Mutations in a 92-residue minibinder against a DUF6950 domain-containing protein

The target is a DUF6950 domain-containing protein.

Target sequence: MTQPSELSRAEQLQAFIMAVEGKPVEWGRDDCTAWAADWVTEITGKEVPRLGSYSTLDEAHTIIDEAGGLDVLWSMALAPLSIYETPFEPQLGDVGIVNTSRLGHVGVIFAQDGVALWRSFQGTALIRPRARDIVKVWALPA

Starting binder sequence: SEREEMIRRVYRRLAAKIVVIPQDLESIKAAAVAVFKQFVPGASEEDVDELEEAVEEIYEEYEEEEDDGEYDMSDIVYDLSEAIAELIMANQ

Here is the predicted structure of the unmutated complex.
Amino acid sequence: MTQPSELSRAEQLQAFIMAVEGKPVEWGRDDCTAWAADWVTEITGKEVPRLGSYSTLDEAHTIIDEAGGLDVLWSMALAPLSIYETPFEPQLGDVGIVNTSRLGHVGVIFAQDGVALWRSFQGTALIRPRARDIVKVWALPA
Amino acid sequence: SEREEMIRRVYRRLAAKIVVIPQDLESIKAAAVAVFKQFVPGASEEDVDELEEAVEEIYEEYEEEEDDGEYDMSDIVYDLSEAIAELIMANQ
């Protein structure tokens, strides 16, 4: 079903968050990268490549480490889609990688006023990262 | 528990509103009231005033704790959701 194109980016994000509420989420650090990738697909209509095959957190970490980091993997996945990193302050709906104290690098969707969010056991987890902890931002096309 | 389930239901709706609004006190109050009214459409002015006061107290508490470090907004959204859920349950 094609979404109405007249929704604002904020309305699209709100609907996207609400669409995943109540769906099963595994304990711990399930695939926050997949959630951000789904958001990119929702907004752009472009299919984002998966990290690869993995069934455990340790396997995911190995894939990330072998690639040289989560930011490298995301650059490789997004550049062919003409989705480029930006040096500017993140805007609502942009995606990126933040360095968190508890989880290290986490794939996030940026929201209003510098909030970053990802999917967690309790639903949507929210932080306001320090500027120095924003590792990379990719601007989604308008 | 029934209380924990209500808190989670409120949390999901409040988080979705908060991520798309300015993060100032008045905007957060309006969002909290809007979520409360989704569960209690006939909310009295007294209940709304009580909720707004609770939001102000929670907001000021977290504003005092904010520093140069990482700020975990999930905690404030949870506390707001708890306050909302308690008022919802008091109206059932």

All structures are predicted, and every binding outcome is computed from them rather than measured.

The first variant carries V20→K and Y71→P. In the starting binder, which is the initial reference, V20 in helix 1 contacts target A10 and Q14, while loop residue Y71 lies against target R128 and pairs with its backbone. The variant is predicted to lose affinity and is set aside. It cannot be placed reliably on the target. Proline lacks an amide hydrogen and may disturb the backbone pairing, but the lysine could also contribute.

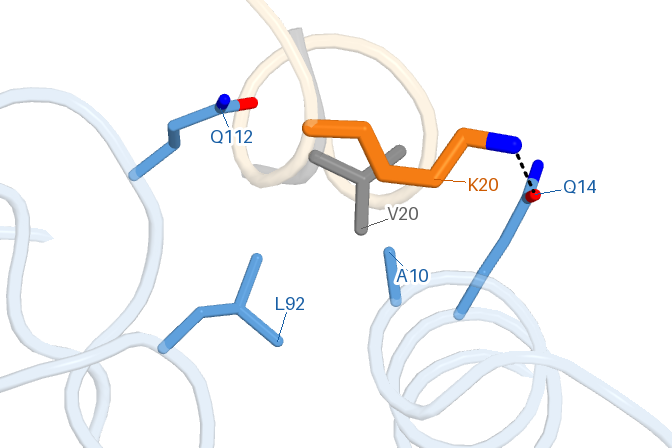
Binder V20→K near target A10, Q14, L92 and Q112, with the old side chain gray, the new one orange and target residues blue. In every panel, a dashed line is a polar contact in that particular model; the description keeps to bonds found in a majority of the models.

The next variant combines I21→S, Y71→I and S74→T. Binder I21 grazes target Q112, Y71 pairs with target R128, and S74 in helix 4 hydrogen-bonds to the backbone of target L126. Together, the mutations are predicted to benefit binding, and the variant becomes the reference. All three positions keep their contacts, and binder E70 now sits near the like-charged target D133, so the contacts do not explain the gain. Possibly the β-branched residues at 71 and 74 favor the local shape needed for backbone pairing.

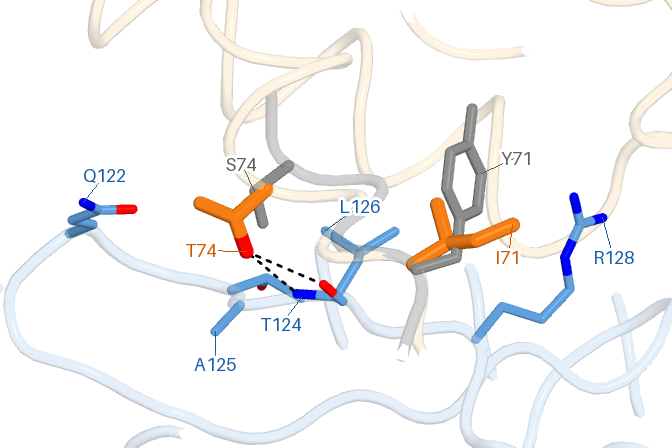
Binder S74→T and Y71→I with target T124, A125, L126 and R128.

R9→K and Q23→E alter an arginine that brushes target E21 and a loop glutamine that contacts target V115 and bonds through its backbone to target D113. The binder carrying them underperforms the reference in predicted binding and is not kept. Binder K9 makes no persistent contact. E23 keeps the backbone bond and gains a salt bridge to target R128 but leaves V115, suggesting that the charge pair does not repay the lost packing.

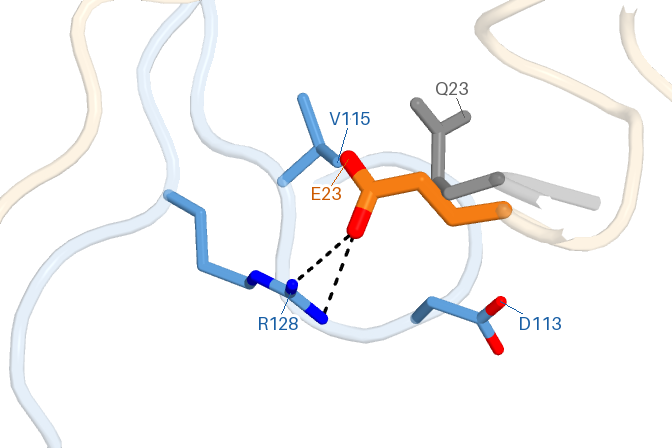
Binder Q23→E with target D113, V115 and R128.

R12→K, A16→V and V19→P all fall in helix 1. Binder R12 contacts target E21 and G22, and A16 meets target Q14 and M18. V19 rests against target I17, A111 and L117 and pairs with the backbone of Q112. One would expect this variant to bind far more weakly than the reference, which stays. No reliable complex emerges. Proline at 19 is a plausible cause, since it could distort the helix at a closely packed site, although its effect is not isolated.

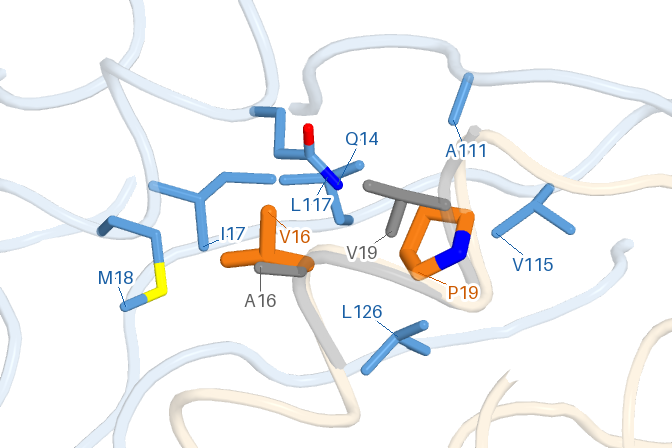
Binder V19→P and A16→V, laid onto the earlier design's pose, with target Q14, I17, M18, A111 and L117.

In the R3→L, R12→A and M73→E variant, the replaced R3 has no regular target partner, whereas R12 touches target E21 and G22. Binder M73 lies against target V115, L126 and I127 and pairs with the L126 backbone. Against the reference, the variant is computed to bind much more weakly, and it is dropped. Its binding mode is uncertain, but a carboxylate would probably be costly among the nonpolar side chains that surround the methionine.

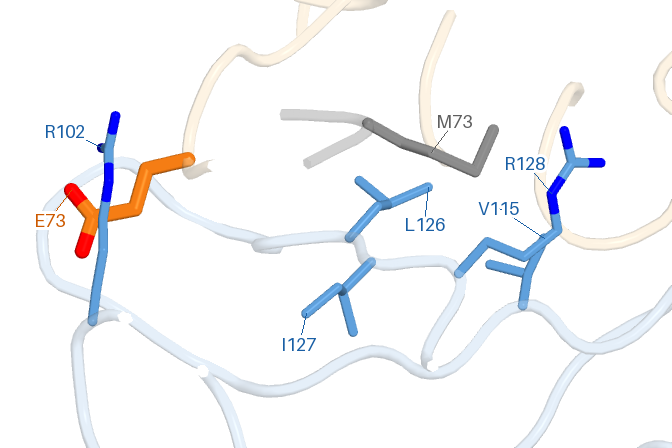
Binder M73→E, laid onto the earlier design's pose, with target V115, L126 and I127.

Y11→D, A16→V and E70→D come next. Binder Y11 hydrogen-bonds to the backbone of target T124, and A16 meets target Q14 and M18. E70 hydrogen-bonds to target S101, contacts T100 and I127, and lies near D133. The variant loses a great deal of predicted affinity and is discarded. Without a dependable structure, the cause remains open. The shorter aspartate at 70 may fail to reach target S101, and the one at 11 may be repelled by target E21.

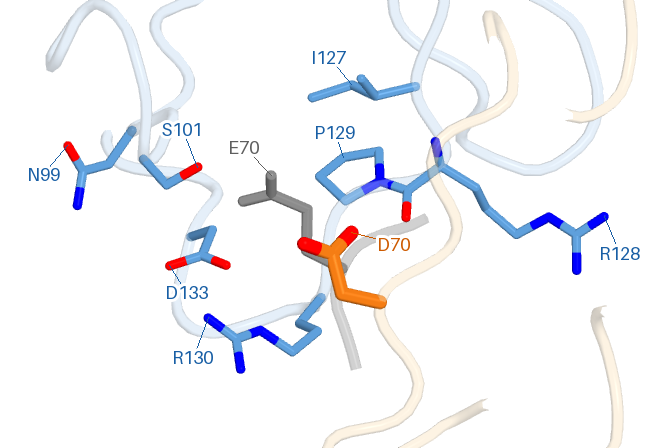
Binder E70→D with target S101, I127, R128 and D133.

Y11→V and E66→Y replace the tyrosine bonded to target T124 and a loop glutamate that forms a salt bridge with target R128. The pair is predicted to be roughly neutral for binding, and the reference is unchanged. Neither new residue holds a lasting contact. Elsewhere, binder A16 gains packing with target Q14, and V19 loses contact with target L117. Both polar interactions appear dispensable, perhaps because water substitutes for them readily.

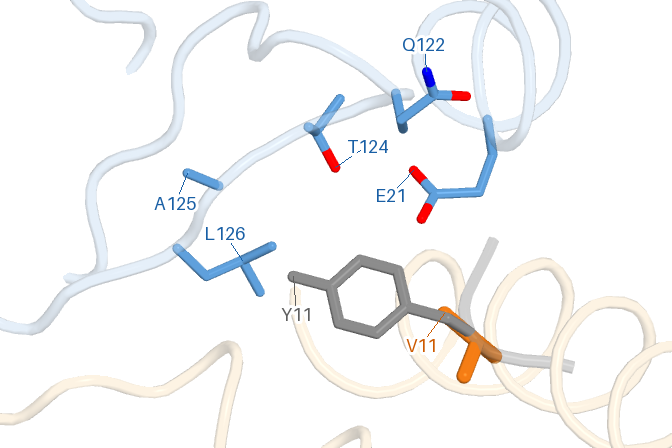
Binder Y11→V with target E21, T124 and L126.

R12→P and A15→L change the arginine beside target E21 and G22 and an alanine that only just reaches target L126. This binder outperforms the reference in modelled binding and replaces it. Binder P12 contacts target M18, L15 spans target I17, E21 and L126, and V20 gains target L92. Binder Y11 loses its bond to target T124. Leucine probably fills a largely nonpolar space that alanine leaves open, though the proline, usually unfavorable within a helix, is not assessed separately.

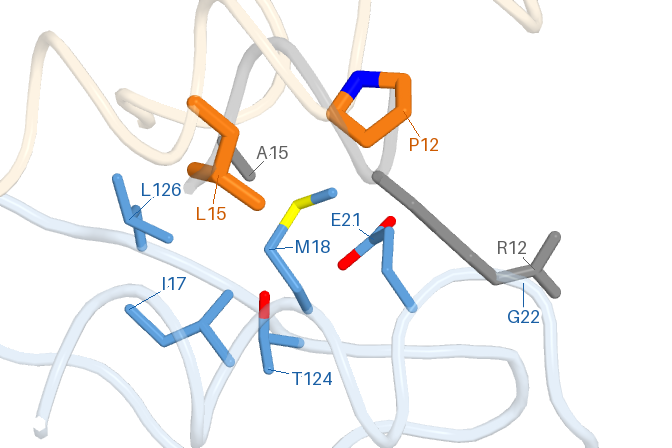
Binder A15→L and R12→P with target I17, M18, E21 and L126.

L15→Q, M73→H and T74→E affect that leucine, the methionine against target L126, I127 and R128, and the threonine bonded to the backbone of target L126. The variant is expected to bind far more weakly than the reference and is not retained. Its position on the target is unresolved. Polar replacements at 15 and 73 plausibly weaken hydrophobic packing around target L126, and glutamate at 74 may disturb the neighboring hydrogen bonds.

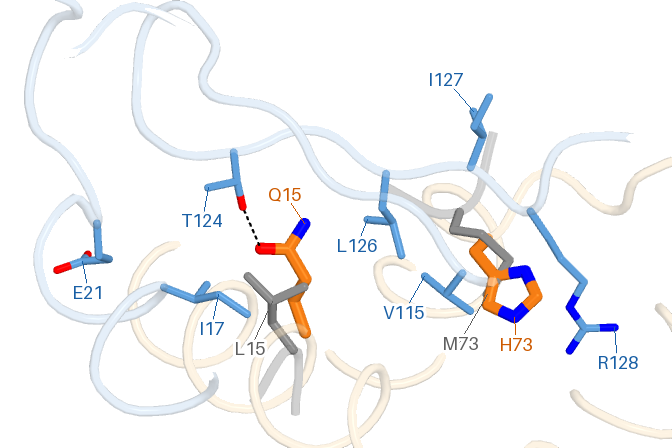
Binder M73→H and L15→Q with target I17, E21, L126, I127 and R128.

Another variant carries P12→H, A16→D and Q23→R. In the reference, P12 touches target M18, A16 sits against target Q14 and M18, and Q23 contacts target D113 and V115. Of the two designs, the variant is predicted to bind much more weakly, so the reference stands. No trustworthy interface is available to explain this, although partly burying an aspartate beside target M18 would probably be unfavorable.

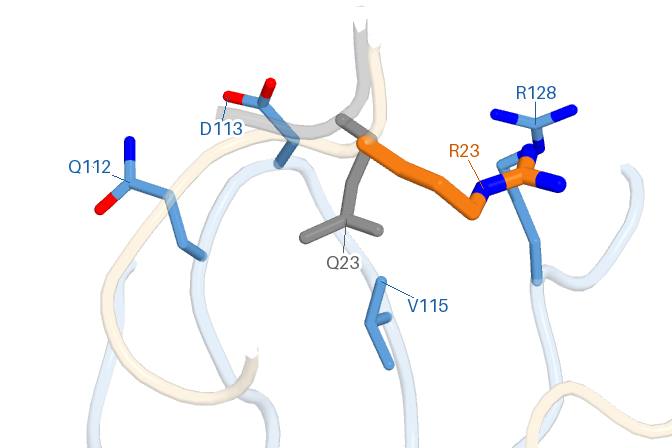
Binder Q23→R, laid onto the earlier design's pose, with target Q112, D113, V115 and R128.

R13→V, A16→T and V20→T lie along helix 1. Binder R13 has no consistent contact, A16 meets target Q14 and M18, and V20 touches target A10, Q14 and L92. The variant gains predicted affinity and becomes the reference. Binder V13 grazes target M18, while T16 keeps the backbone bond to target Q14 and lies against Q14 and I17. T20 preserves the valine's contacts and adds a hydrogen bond to target Q14. A hydroxyl on a side chain of similar shape may suit this partly polar site, though the three mutations are not separated.

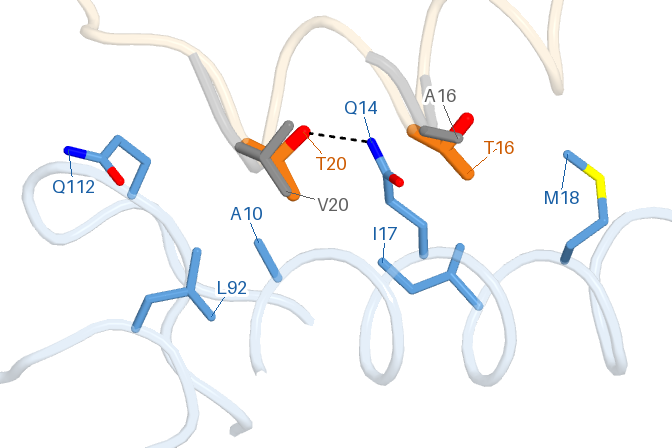
Binder V20→T and A16→T with target A10, Q14, I17, M18 and L92.

E70→T, I71→E and D72→W alter consecutive loop residues. E70 hydrogen-bonds to target S101, I71 pairs with the backbone of target R128, and D72 forms a salt bridge with target R102. The set is predicted to be detrimental to binding and is not adopted. Binder T70 contacts target W118 and I127, E71 takes over the salt bridge, and W72 only skims target R128. Losing the S101 bonds and the backbone pairing probably outweighs these additions.

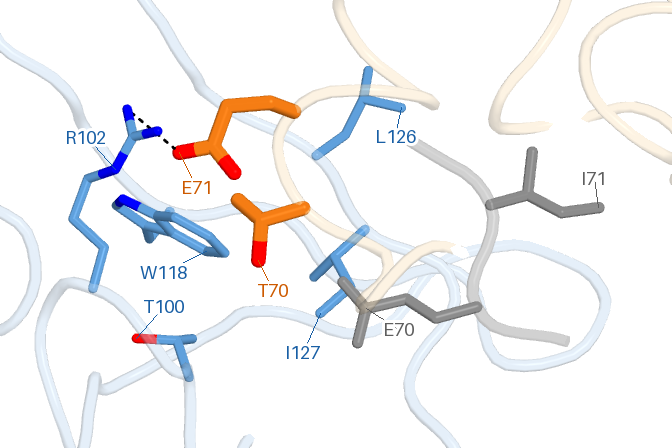
Binder E70→T and I71→E, with the old binder laid onto the new pose, near target R102, W118 and I127.

M6→I and S21→V change a methionine with no sustained target contact and a serine at the edge of target Q112. The resulting binder approximately matches the reference in predicted binding and is not carried forward. Binder I6 remains unengaged and V21 remains marginal, while V19 loses contact with target L126. Both mutated positions seem to contribute little to the interface.

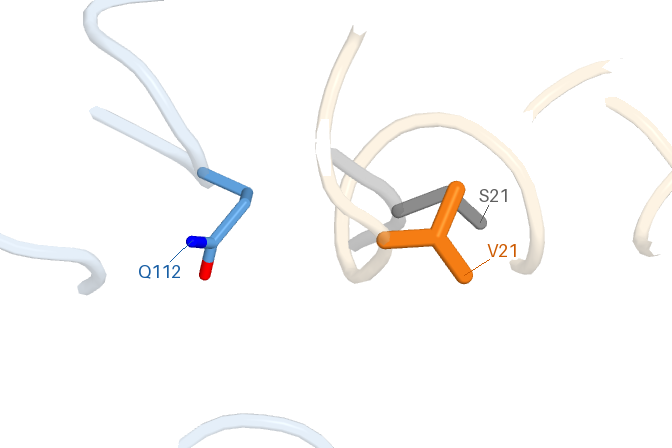
Binder S21→V beside target Q112.

G69→Q, I71→K and M73→W follow. Binder G69 lightly touches target R128 and R130, I71 lies along R128, and M73 contacts target L126, I127 and R128. One would expect much weaker binding from this variant, and the reference is kept. The backbone pairings survive, but K71 no longer lies against target R128 and W73 loses target I127. Binder L15 also loses target L126, and Q69 only brushes target R130. Lysine may be repelled by the target arginine, and tryptophan may be too bulky to seat closely.

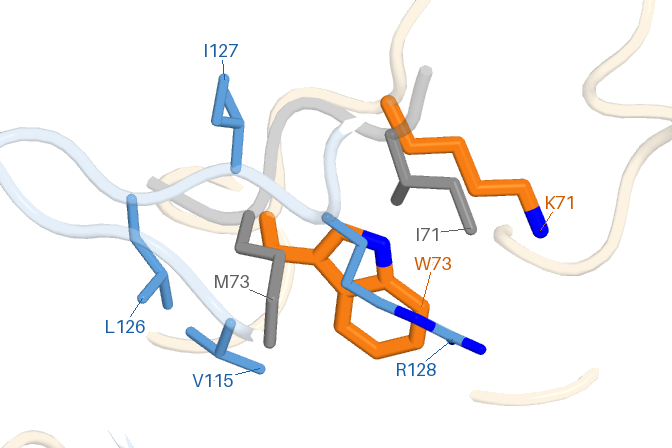
Binder M73→W and I71→K with target V115, L126, I127 and R128.

I71→Y and M73→V restore the original tyrosine beside target R128 and shorten the side chain covering target L126 to R128. Compared with the reference, the variant is computed to bind far more weakly and is rejected. Binder Y71 keeps the isoleucine's contacts, and V73 exchanges target R128 for V115 while retaining its backbone pairing. These modest shifts do not explain so large a loss, which may reflect a closer fit by isoleucine and flexible methionine.

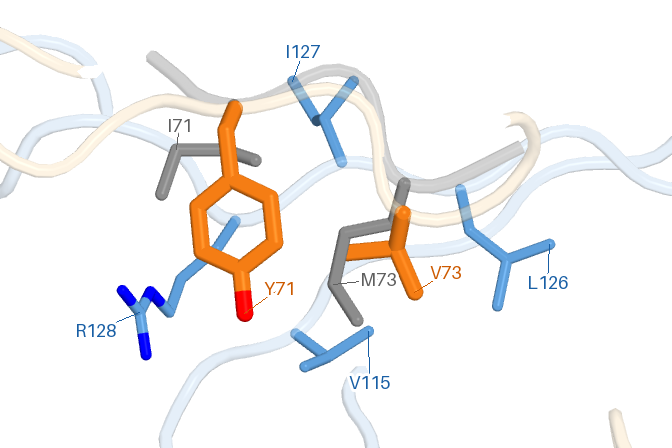
Binder M73→V and I71→Y with target V115, L126, I127 and R128.

Y11→T and L15→F replace a tyrosine now resting against target E21 and the leucine between target I17, E21 and L126. Predicted affinity falls sharply, and the reference remains. Binder T11 has no stable contact, F15 meets target I17, T124 and L126, and V19 loses target A111. Because an earlier variant tolerates removal of Y11, the phenylalanine is the likelier cause, perhaps because its rigid ring shifts the helix.

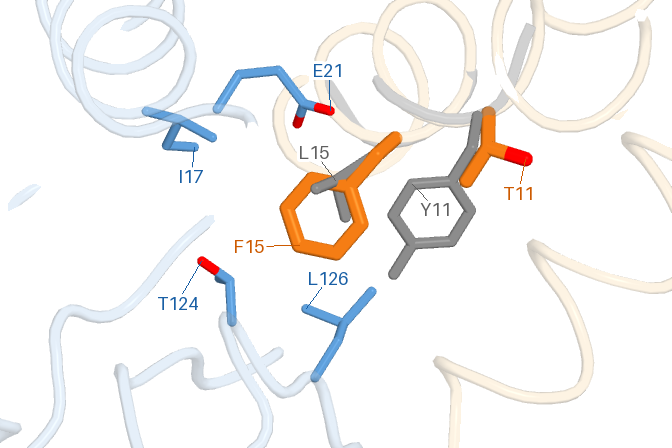
Binder L15→F and Y11→T with target I17, E21, T124 and L126.

P12→K, L15→R and E70→D alter the proline against target M18 and E21, the same leucine, and the glutamate bonded to target S101. The combination is predicted to be strongly detrimental to binding and is not kept. Binder K12 retains the proline's contacts. R15 gains a salt bridge to target E21 and hydrogen bonds to target T124 but leaves I17. D70 touches target I127 without bonding to S101, and binder T74 loses a hydrogen bond to target L126. The new polar contacts apparently cannot offset these losses.

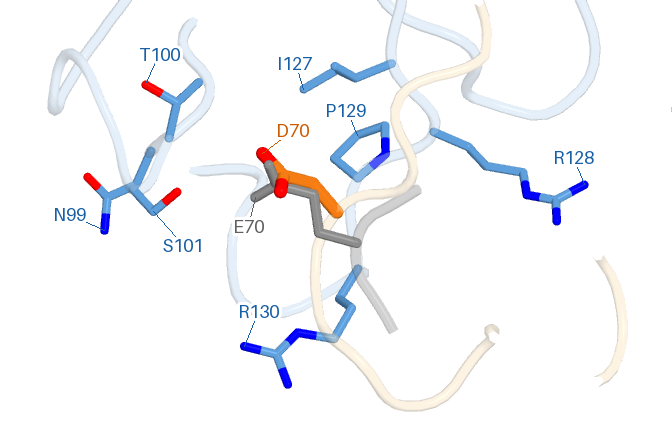
Binder E70→D with target T100, S101 and I127.

The best design overall is therefore the R13→V, A16→T and V20→T variant, which also inherits R12→P, A15→L, I21→S, Y71→I and S74→T. It is predicted to bind far better than the starting binder, and its interface is modelled with confidence.

Final binder sequence: SEREEMIRRVYPVLLTKIVTSPQDLESIKAAAVAVFKQFVPGASEEDVDELEEAVEEIYEEYEEEEDDGEIDMTDIVYDLSEAIAELIMANQ

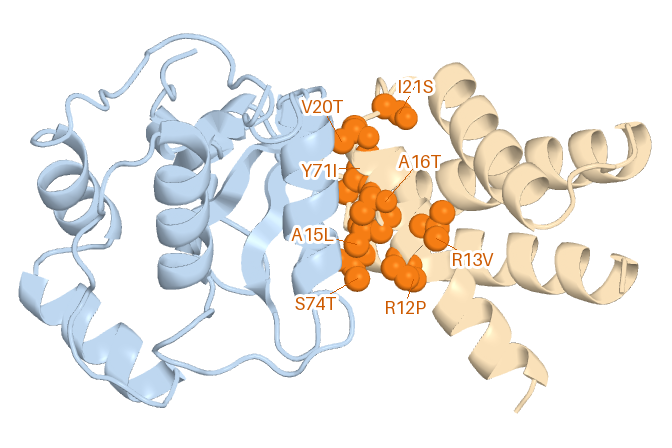
The whole final complex, with the target pale blue, the binder pale orange and side chains that differ from the start as orange spheres.

The predictions favor a binder that combines snug helical packing with backbone pairing along target L126 to R128, although individual preferences are inferred from combined mutations. In helix 1, they favor leucine at 15 against target I17 and L126, valine at 19 against target A111, and compact, uncharged residues such as threonine at 16 and 20 around target Q14. Proline is accommodated at 12, and glutamine at 23 suits target D113 and V115.

Around the start of helix 4, the favored residues are glutamate at 70, long enough to reach target S101, isoleucine at 71 against target R128, methionine at 73 across target L126 and I127, and threonine at 74 bonded to the L126 backbone. The predictions argue against polar or aromatic replacements at 15 and 73, proline at 19 or 71, shorter side chains at 70, and trading existing packing or backbone hydrogen bonds for a new salt bridge.